The target is a VOC domain-containing protein, a member of the vicinal oxygen chelate family. The site on it combines a charged helix, a short and largely nonpolar helix ending in arginine, and the acidic loop that follows a nearby strand.

Target sequence: MSTFSFDGLHHVQLAIPAGAEDLCRQFWGDVLGMTELEKPPVLAARGGCWFRGGGLEVHLGVEEDFRPARKAHPGIQVTSLNGLAQRLTEGGHEVIWDDNFPGHRRFYAFDKLGNRLEFLEPAPTS

The starting design was a minibinder of 63 residues: VSPEKLREFEQGARELIADGKLRKALKVLQARRDDHKRRGISPELVALNEKLVKEVEAMIRAQ

The predicted pose of the binder on its target:
């Protein structure tokens, strides 16, 4: 039997329309405080941009006939979820709290292209 | 930017063009050119982008 293990997500890919890189920088860079990564040159020609913050790496890739997914989204664990919610609200983004996941606090938000995002942290125990 | 990075960027751009969806390739290459200009990215990349944009525009006109 083969031996292997999963180590977590290397990155999450989301789709964007061509030319949306500045909107991505405004959201992922300015509002969320992530750092833009330099893409390998052969991939940079395709457009899009990459961001990293802590253990999260997000790739925004150009998709022809872009439409944001209605249900598919990443679930992103966050330390100081209230702090993130405040940053998003101050940046003009709606924060949609949900209490349907026992043991967790979470909310949904959308990037500037309409991609749905879930941000969560474990609920305090005691 | 290094000559190797320029060649690799051109390789990626030509693969995009070879896909045959010329209007998509044009939108993407124009966006890359404009982004590079705004960010003050290497004059060599801006020039390469402009050359590729002109090539794709000519290919579209020839259809």
């Amino acid at each position: 039997m083969s031996t292997f293990s999963f180590d977590g997500l290397h990155h999450v890919q989301l789709a964007i329309p061509a030319g949306a890189e500045d909107l991505c920088r405004q959201f992922w860079g300015d509002v969320l405080g992530m750092t833009e990564l330099e893409k390998p040159p052969v991939l940079a020609a395709r457009g899009g941009c990459w961001f990293r913050g802590g253990g999260l790496e997000v790739h925004l890739g150009v998709e022809e006939d872009f439409r944001p997914a209605r249900k598919a989204h990443p679930g992103i664990q966050v330390t100081s979820l209230n702090g993130l919610a405040q940053r998003l609200t101050e940046g003009g983004h709606e924060v949609i709290w949900d209490d349907n996941f026992p043991g967790h606090r979470r909310f949904y938000a959308f990037d500037k292209l309409g991609n749905r995002l879930e941000f969560l942290e474990p609920a305090p125990t005691s | 930017v290094s000559p190797e990075k320029l060649r690799e960027f051109e390789q990626g751009a030509r693969e995009l063009i070879a896909d045959g969806k010329l209007r998509k390739a044009l939108k993407v290459l124009q966006a890359r050119r404009d982004d590079h200009k705004r960010r003050g990215i290497s004059p060599e990349l801006v020039a390469l982008n402009e050359k590729l944009v002109k090539e794709v525009e000519a290919m579209i006109r020839a259809q």

The binder's first helix lay against P41, V42, A44 and A45 of the target. Its second helix ran from target E64, past R46, to the charged group of E21, D22 and R25. Every structure and every effect on binding described here was predicted by computation, and none was measured. Each trial altered the parent sequence, meaning the best design up to that point, and was judged against it.

The first trial, R38Y in the second helix, lowered predicted affinity. The arginine had formed a salt bridge with target D22, although it also sat near the positive charge of target R25. The tyrosine variant could not be placed reliably, but losing that bridge is a plausible cause. R38 stayed.

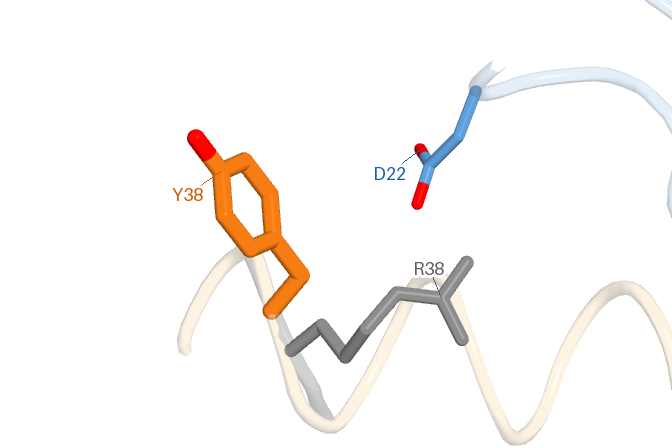
R38Y overlaid on the parent's pose, with the old side chain in gray, the new one in orange and target D22 in blue. Throughout, dashed lines are the polar contacts of just the one model drawn; some don't hold up in repeat predictions, and the text doesn't count them.

With F9E, in the first helix, predicted affinity was lower. The phenylalanine had rested on target A44 and A45, whose methyl groups offer nothing to compensate a charge taken out of water. That mismatch probably mattered, though the variant's binding mode was uncertain, and the mutation was dropped.

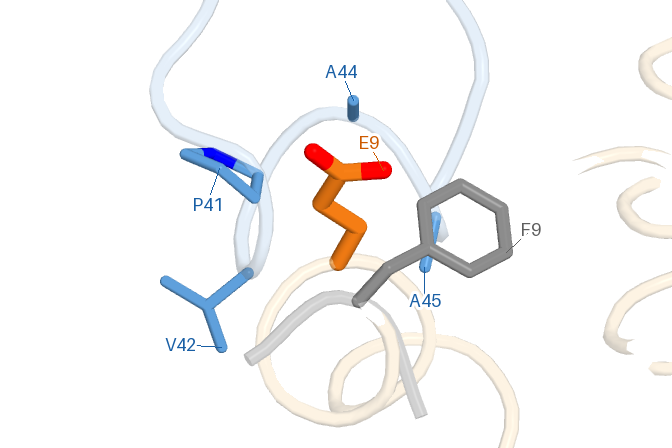
F9E superimposed on the parent's pose, beside target P41, V42, A44 and A45.

K24I, near the start of the second helix, gave a lower predicted affinity than the parent sequence. The lysine had lain against target E64. Isoleucine is shorter, uncharged and branched close to the backbone, so it may have fitted that surface poorly, but there was no trustworthy model of the complex to check.

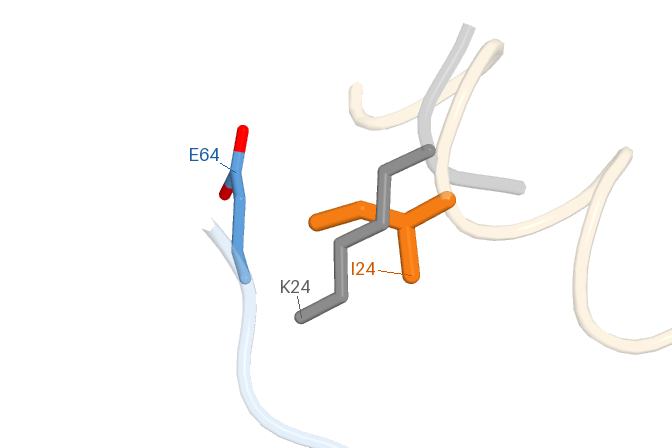
K24I laid onto the parent's pose, next to target E64.

Reversing a charge in the first helix with E8K left predicted affinity about the same. The glutamate only grazed target P41 and V42, whereas the lysine settled against both. The closer contact brought no evident benefit, and E8 was retained.

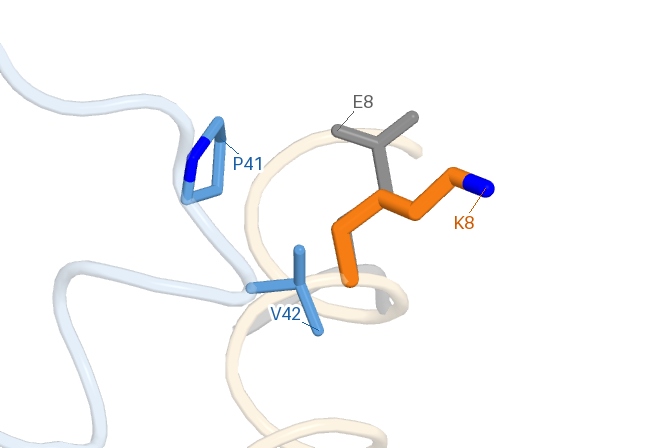
E8K with target P41 and V42.

The next trial was K24F, and predicted affinity was much higher. Where the lysine had met only target E64, the phenyl ring spread across V62, E63 and E64. A flat ring can cover both a valine and the methylene groups of glutamates. Given the isoleucine result, shape and reach seem to have counted for more than hydrophobicity alone. This variant became the parent sequence.

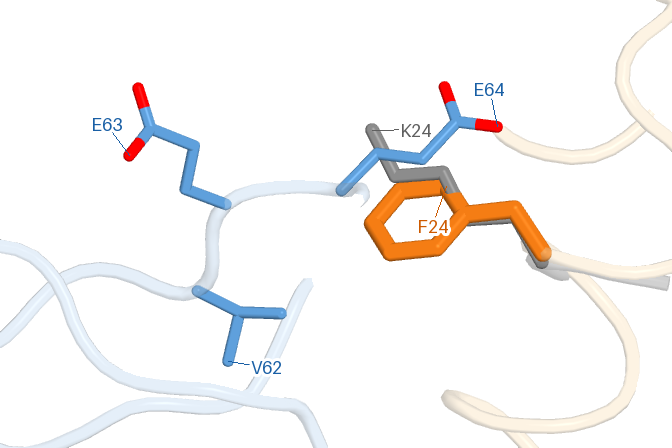
K24F against target V62, E63 and E64.

R32F, midway along the second helix, made predicted affinity much lower. The arginine had paired with target E21, donated a hydrogen bond to the backbone of A44 and leaned on G47. Phenylalanine can supply neither polar interaction, which likely explains the size of the loss, although its own position could not be established. R32 was kept.

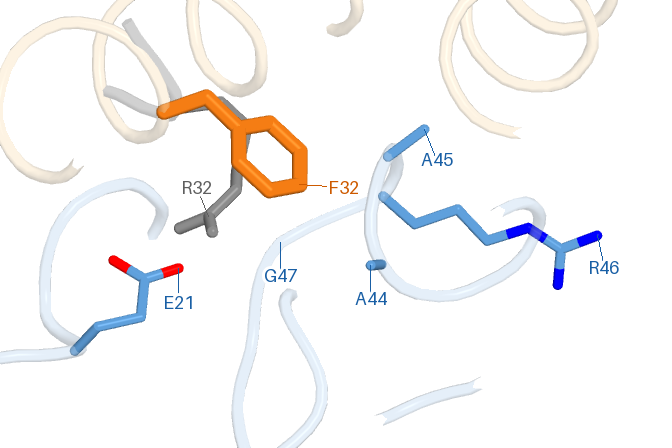
R32F overlaid on the parent's pose, among target E21, A44, A45, R46 and G47.

Predicted affinity was essentially unchanged by L16M in the first helix. Leucine brushed target A45, and methionine brushed both A45 and R46. One marginal nonpolar contact had been traded for another, and the leucine remained.

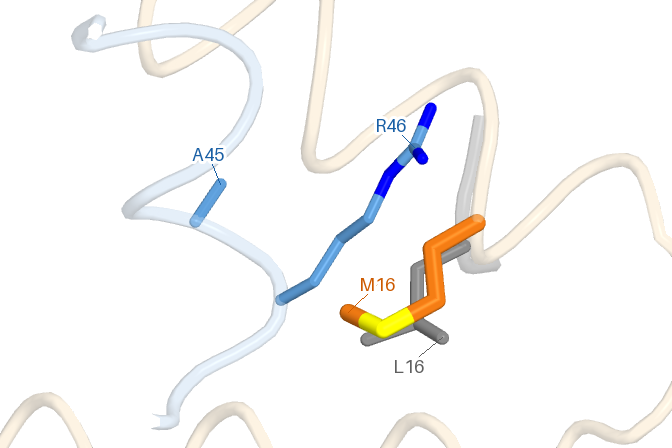
L16M near target A45 and R46.

D19E, at the end of the first helix, led to higher predicted affinity. The aspartate had no stable partner on the target, but glutamate, longer by one methylene, made a salt bridge with R46. That target arginine also gave up its bridge to binder E15 and came against binder L16, so the gain may reflect the whole rearrangement. E19 was carried forward alongside F24.

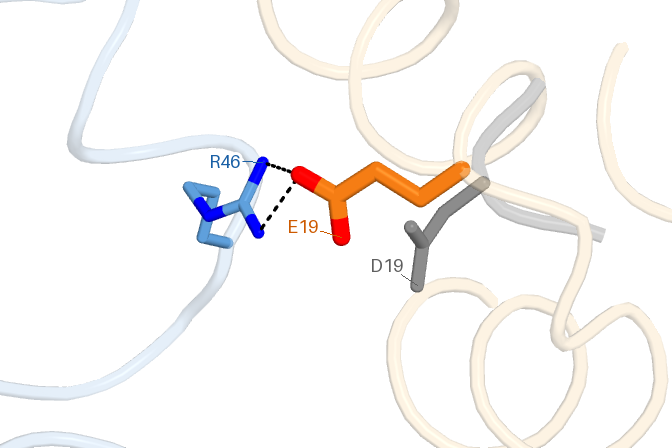
D19E and target R46.

Early in the first helix, K5I made no real difference to predicted affinity. Isoleucine preserved the lysine's contact with target P41 but lost its salt bridge to target E38. The bridge apparently contributed little, as is common for ion pairs open to water. The parent sequence kept K5.

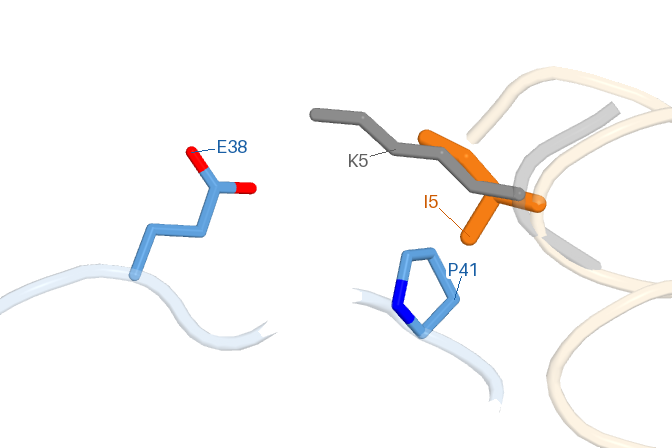
K5I with target E38 and P41.

The reversion F24K sent predicted affinity much lower. Lysine still touched target E64 but no longer covered V62 and E63, and it brought a positive charge close to R46. Binder L16 also lost its contact with that arginine. The ring evidently still mattered with E19 present, and it stayed.

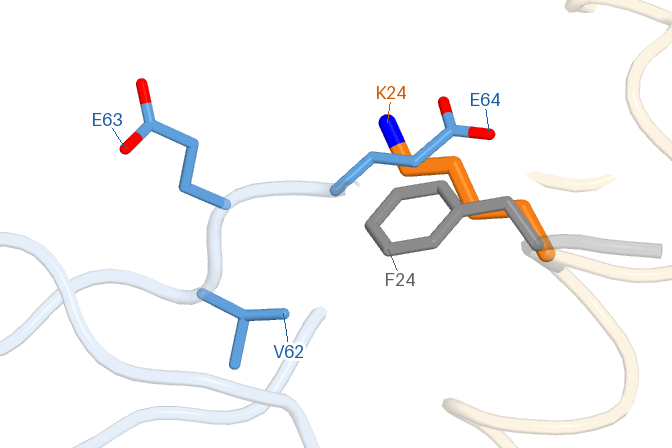
F24K beside target V62, E63 and E64.

E8K was tried again, now with F24 and E19 in place, and predicted affinity held level. Glutamate and lysine each lay on target P41, suggesting that this contact used the aliphatic part of the side chain and was indifferent to the charge at its tip. The mutation was not adopted.

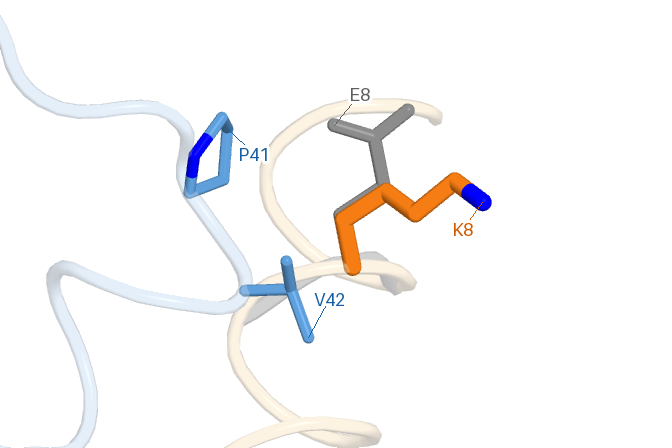
E8K in this later parent sequence, with target P41 and V42.

After Q11I, in the first helix, predicted affinity was much as before. Glutamine had rested against target V42, while isoleucine scarcely reached it. A more hydrophobic residue therefore did not bring closer packing, even opposite a valine, and Q11 remained.

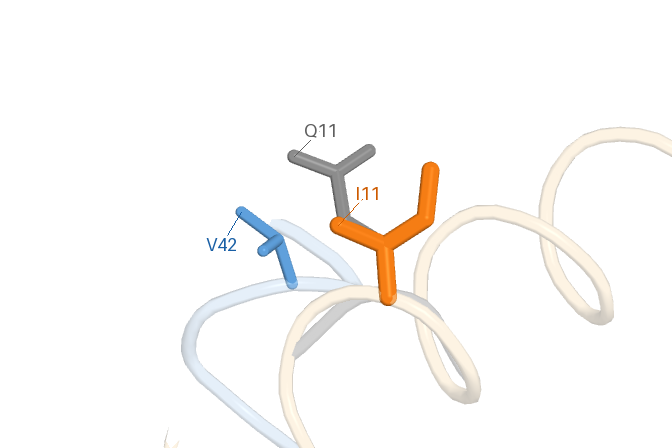
Q11I next to target V42.

One trial combined F9Y in the first helix with H36Y in the second, and predicted affinity came out higher. Y9 preserved the ring's contacts with target A44 and A45 and added P41. Y36 made a glancing contact with A44, where the histidine had made no lasting contact with the target at all. Fuller coverage of the short target helix is a reasonable explanation, but neither mutation was tested alone, so the credit cannot be assigned. Both entered the parent sequence.

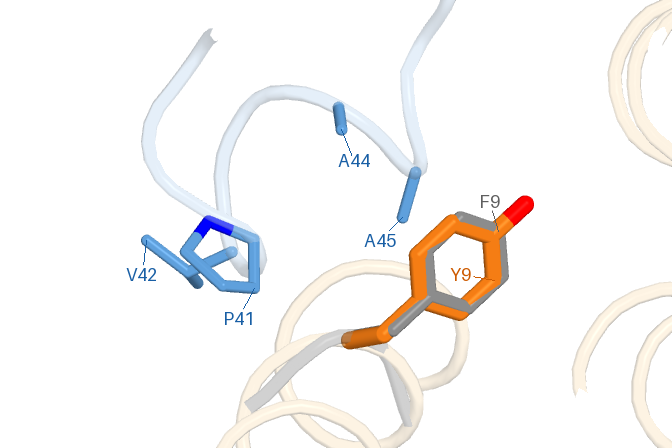
F9Y against target P41, V42, A44 and A45.

Pairing E19Y with K21H, in the loop after the first helix, gave a far lower predicted affinity. Binder E19 had been bridged to target R46, and binder K21 to target E64. Tyrosine is neutral and histidine mostly so, and both ion pairs were presumably lost. No dependable structure emerged, and the cost could belong to either mutation or both. Neither was kept.

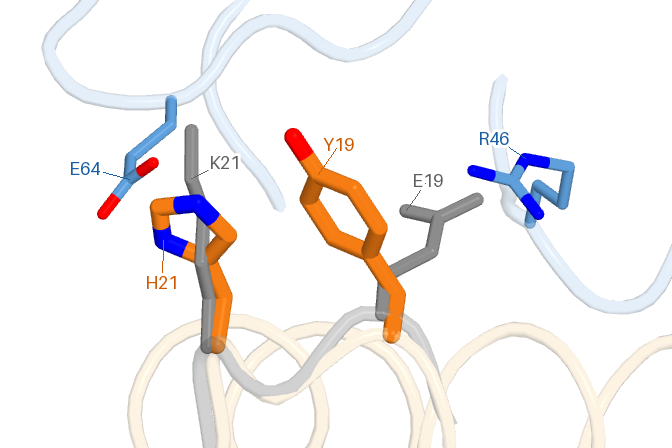
E19Y and K21H superimposed on the parent's pose, with target R46 and E64.

Predicted affinity was lower with D35N in the second helix. The aspartate had formed a salt bridge with target R25 while sitting near the negative charge of D22. Asparagine, similar in size but neutral, only skimmed these two residues, and binder R39 stopped leaning on R25. The attraction seems to have been worth more than relief from the repulsion, and D35 stayed.

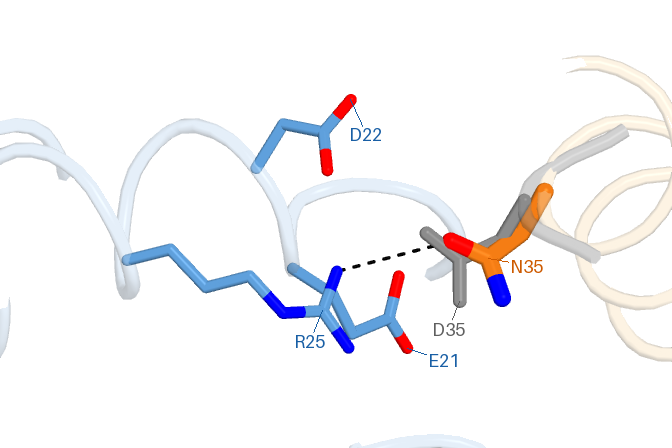
D35N facing target E21, D22 and R25.

At the same position, D35E produced about the same predicted affinity as the parent sequence. Glutamate maintained the bridge to target R25, though it now lay near E21 as well as D22. Binder R32 gained a hydrogen bond to the backbone of target G48 but also sat close to the positive target residues R25 and K39, effects that may have cancelled. Taken with D35N, this suggested that charge mattered more than length here. The aspartate was retained.

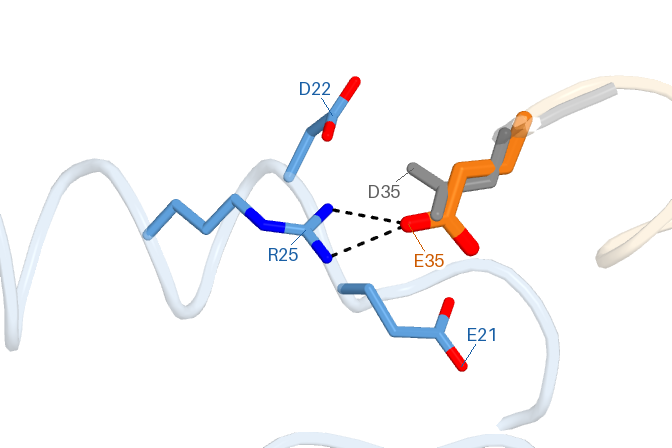
D35E facing target E21, D22 and R25.

K5Q had no appreciable effect on predicted affinity. Like isoleucine, glutamine stayed on target P41 without the salt bridge to E38, and this time binder E8 also came away from P41. This end of the interface appeared tolerant, and the parent sequence was left as it was.

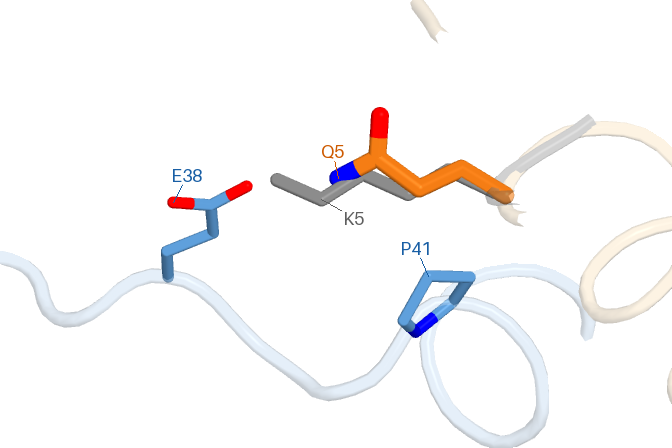
K5Q with target E38 and P41.

Adding a methyl group to the first helix through G12A resulted in lower predicted affinity. The glycine had been in light contact with target V42, A45 and R46, whereas alanine pressed on V42 alone. Binder E8 lost its contact with target P41, and binder K21 moved against target E64. These changes do not clearly explain the loss, although the methyl may have nudged apart two closely approaching helices. G12 was kept.

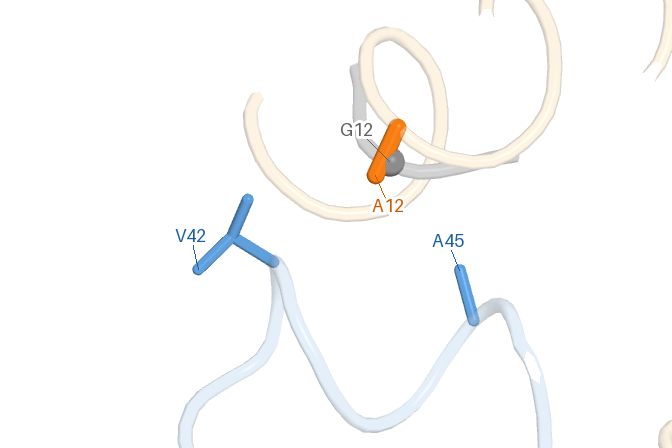
G12A beside target V42 and A45.

The best design overall carried F9Y, D19E, K24F and H36Y. Its predicted affinity was much higher than that of the starting design, and its interface was modelled with confidence.

Final sequence: VSPEKLREYEQGARELIAEGKLRFALKVLQARRDDYKRRGISPELVALNEKLVKEVEAMIRAQ

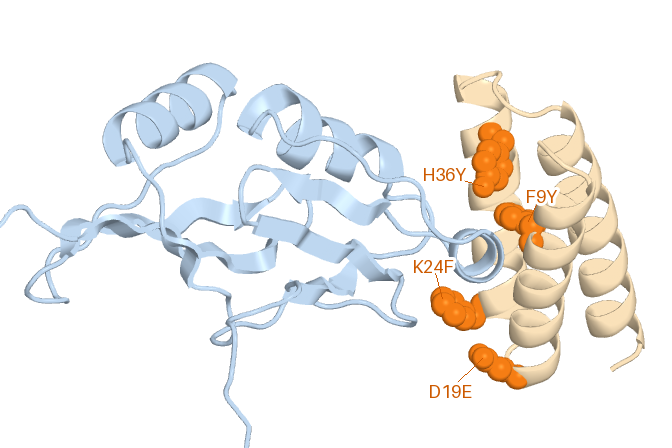
The whole final complex, with the target in pale blue, the binder in pale orange and the side chains that differ from the start as orange spheres.

For this target, the predictions favor a binder with aromatic rings on two surfaces. The clearest case is phenylalanine at position 24, lying across target V62, E63 and E64, where neither lysine nor isoleucine served as well. The other is a ring at position 9 over target P41, A44 and A45, with the best result coming from Y9 together with Y36.

Around those rings, the predictions favor charges that can reach their partners: binder R32 for target E21 and the A44 backbone, a glutamate at 19 for target R46, either acid at 35 for target R25, and binder R38 for target D22. Binder K21, opposite target E64, may belong in this set, but it was never changed alone. Binder positions 5, 8, 11 and 16 accepted the substitutions tried without gain or loss. The changes to avoid, on these predictions, are placing an acid at 9, neutralizing 35, replacing the salt-bridging residues at 32, at 38 or at 19 and 21 together with aromatic ones, and enlarging G12 even to alanine.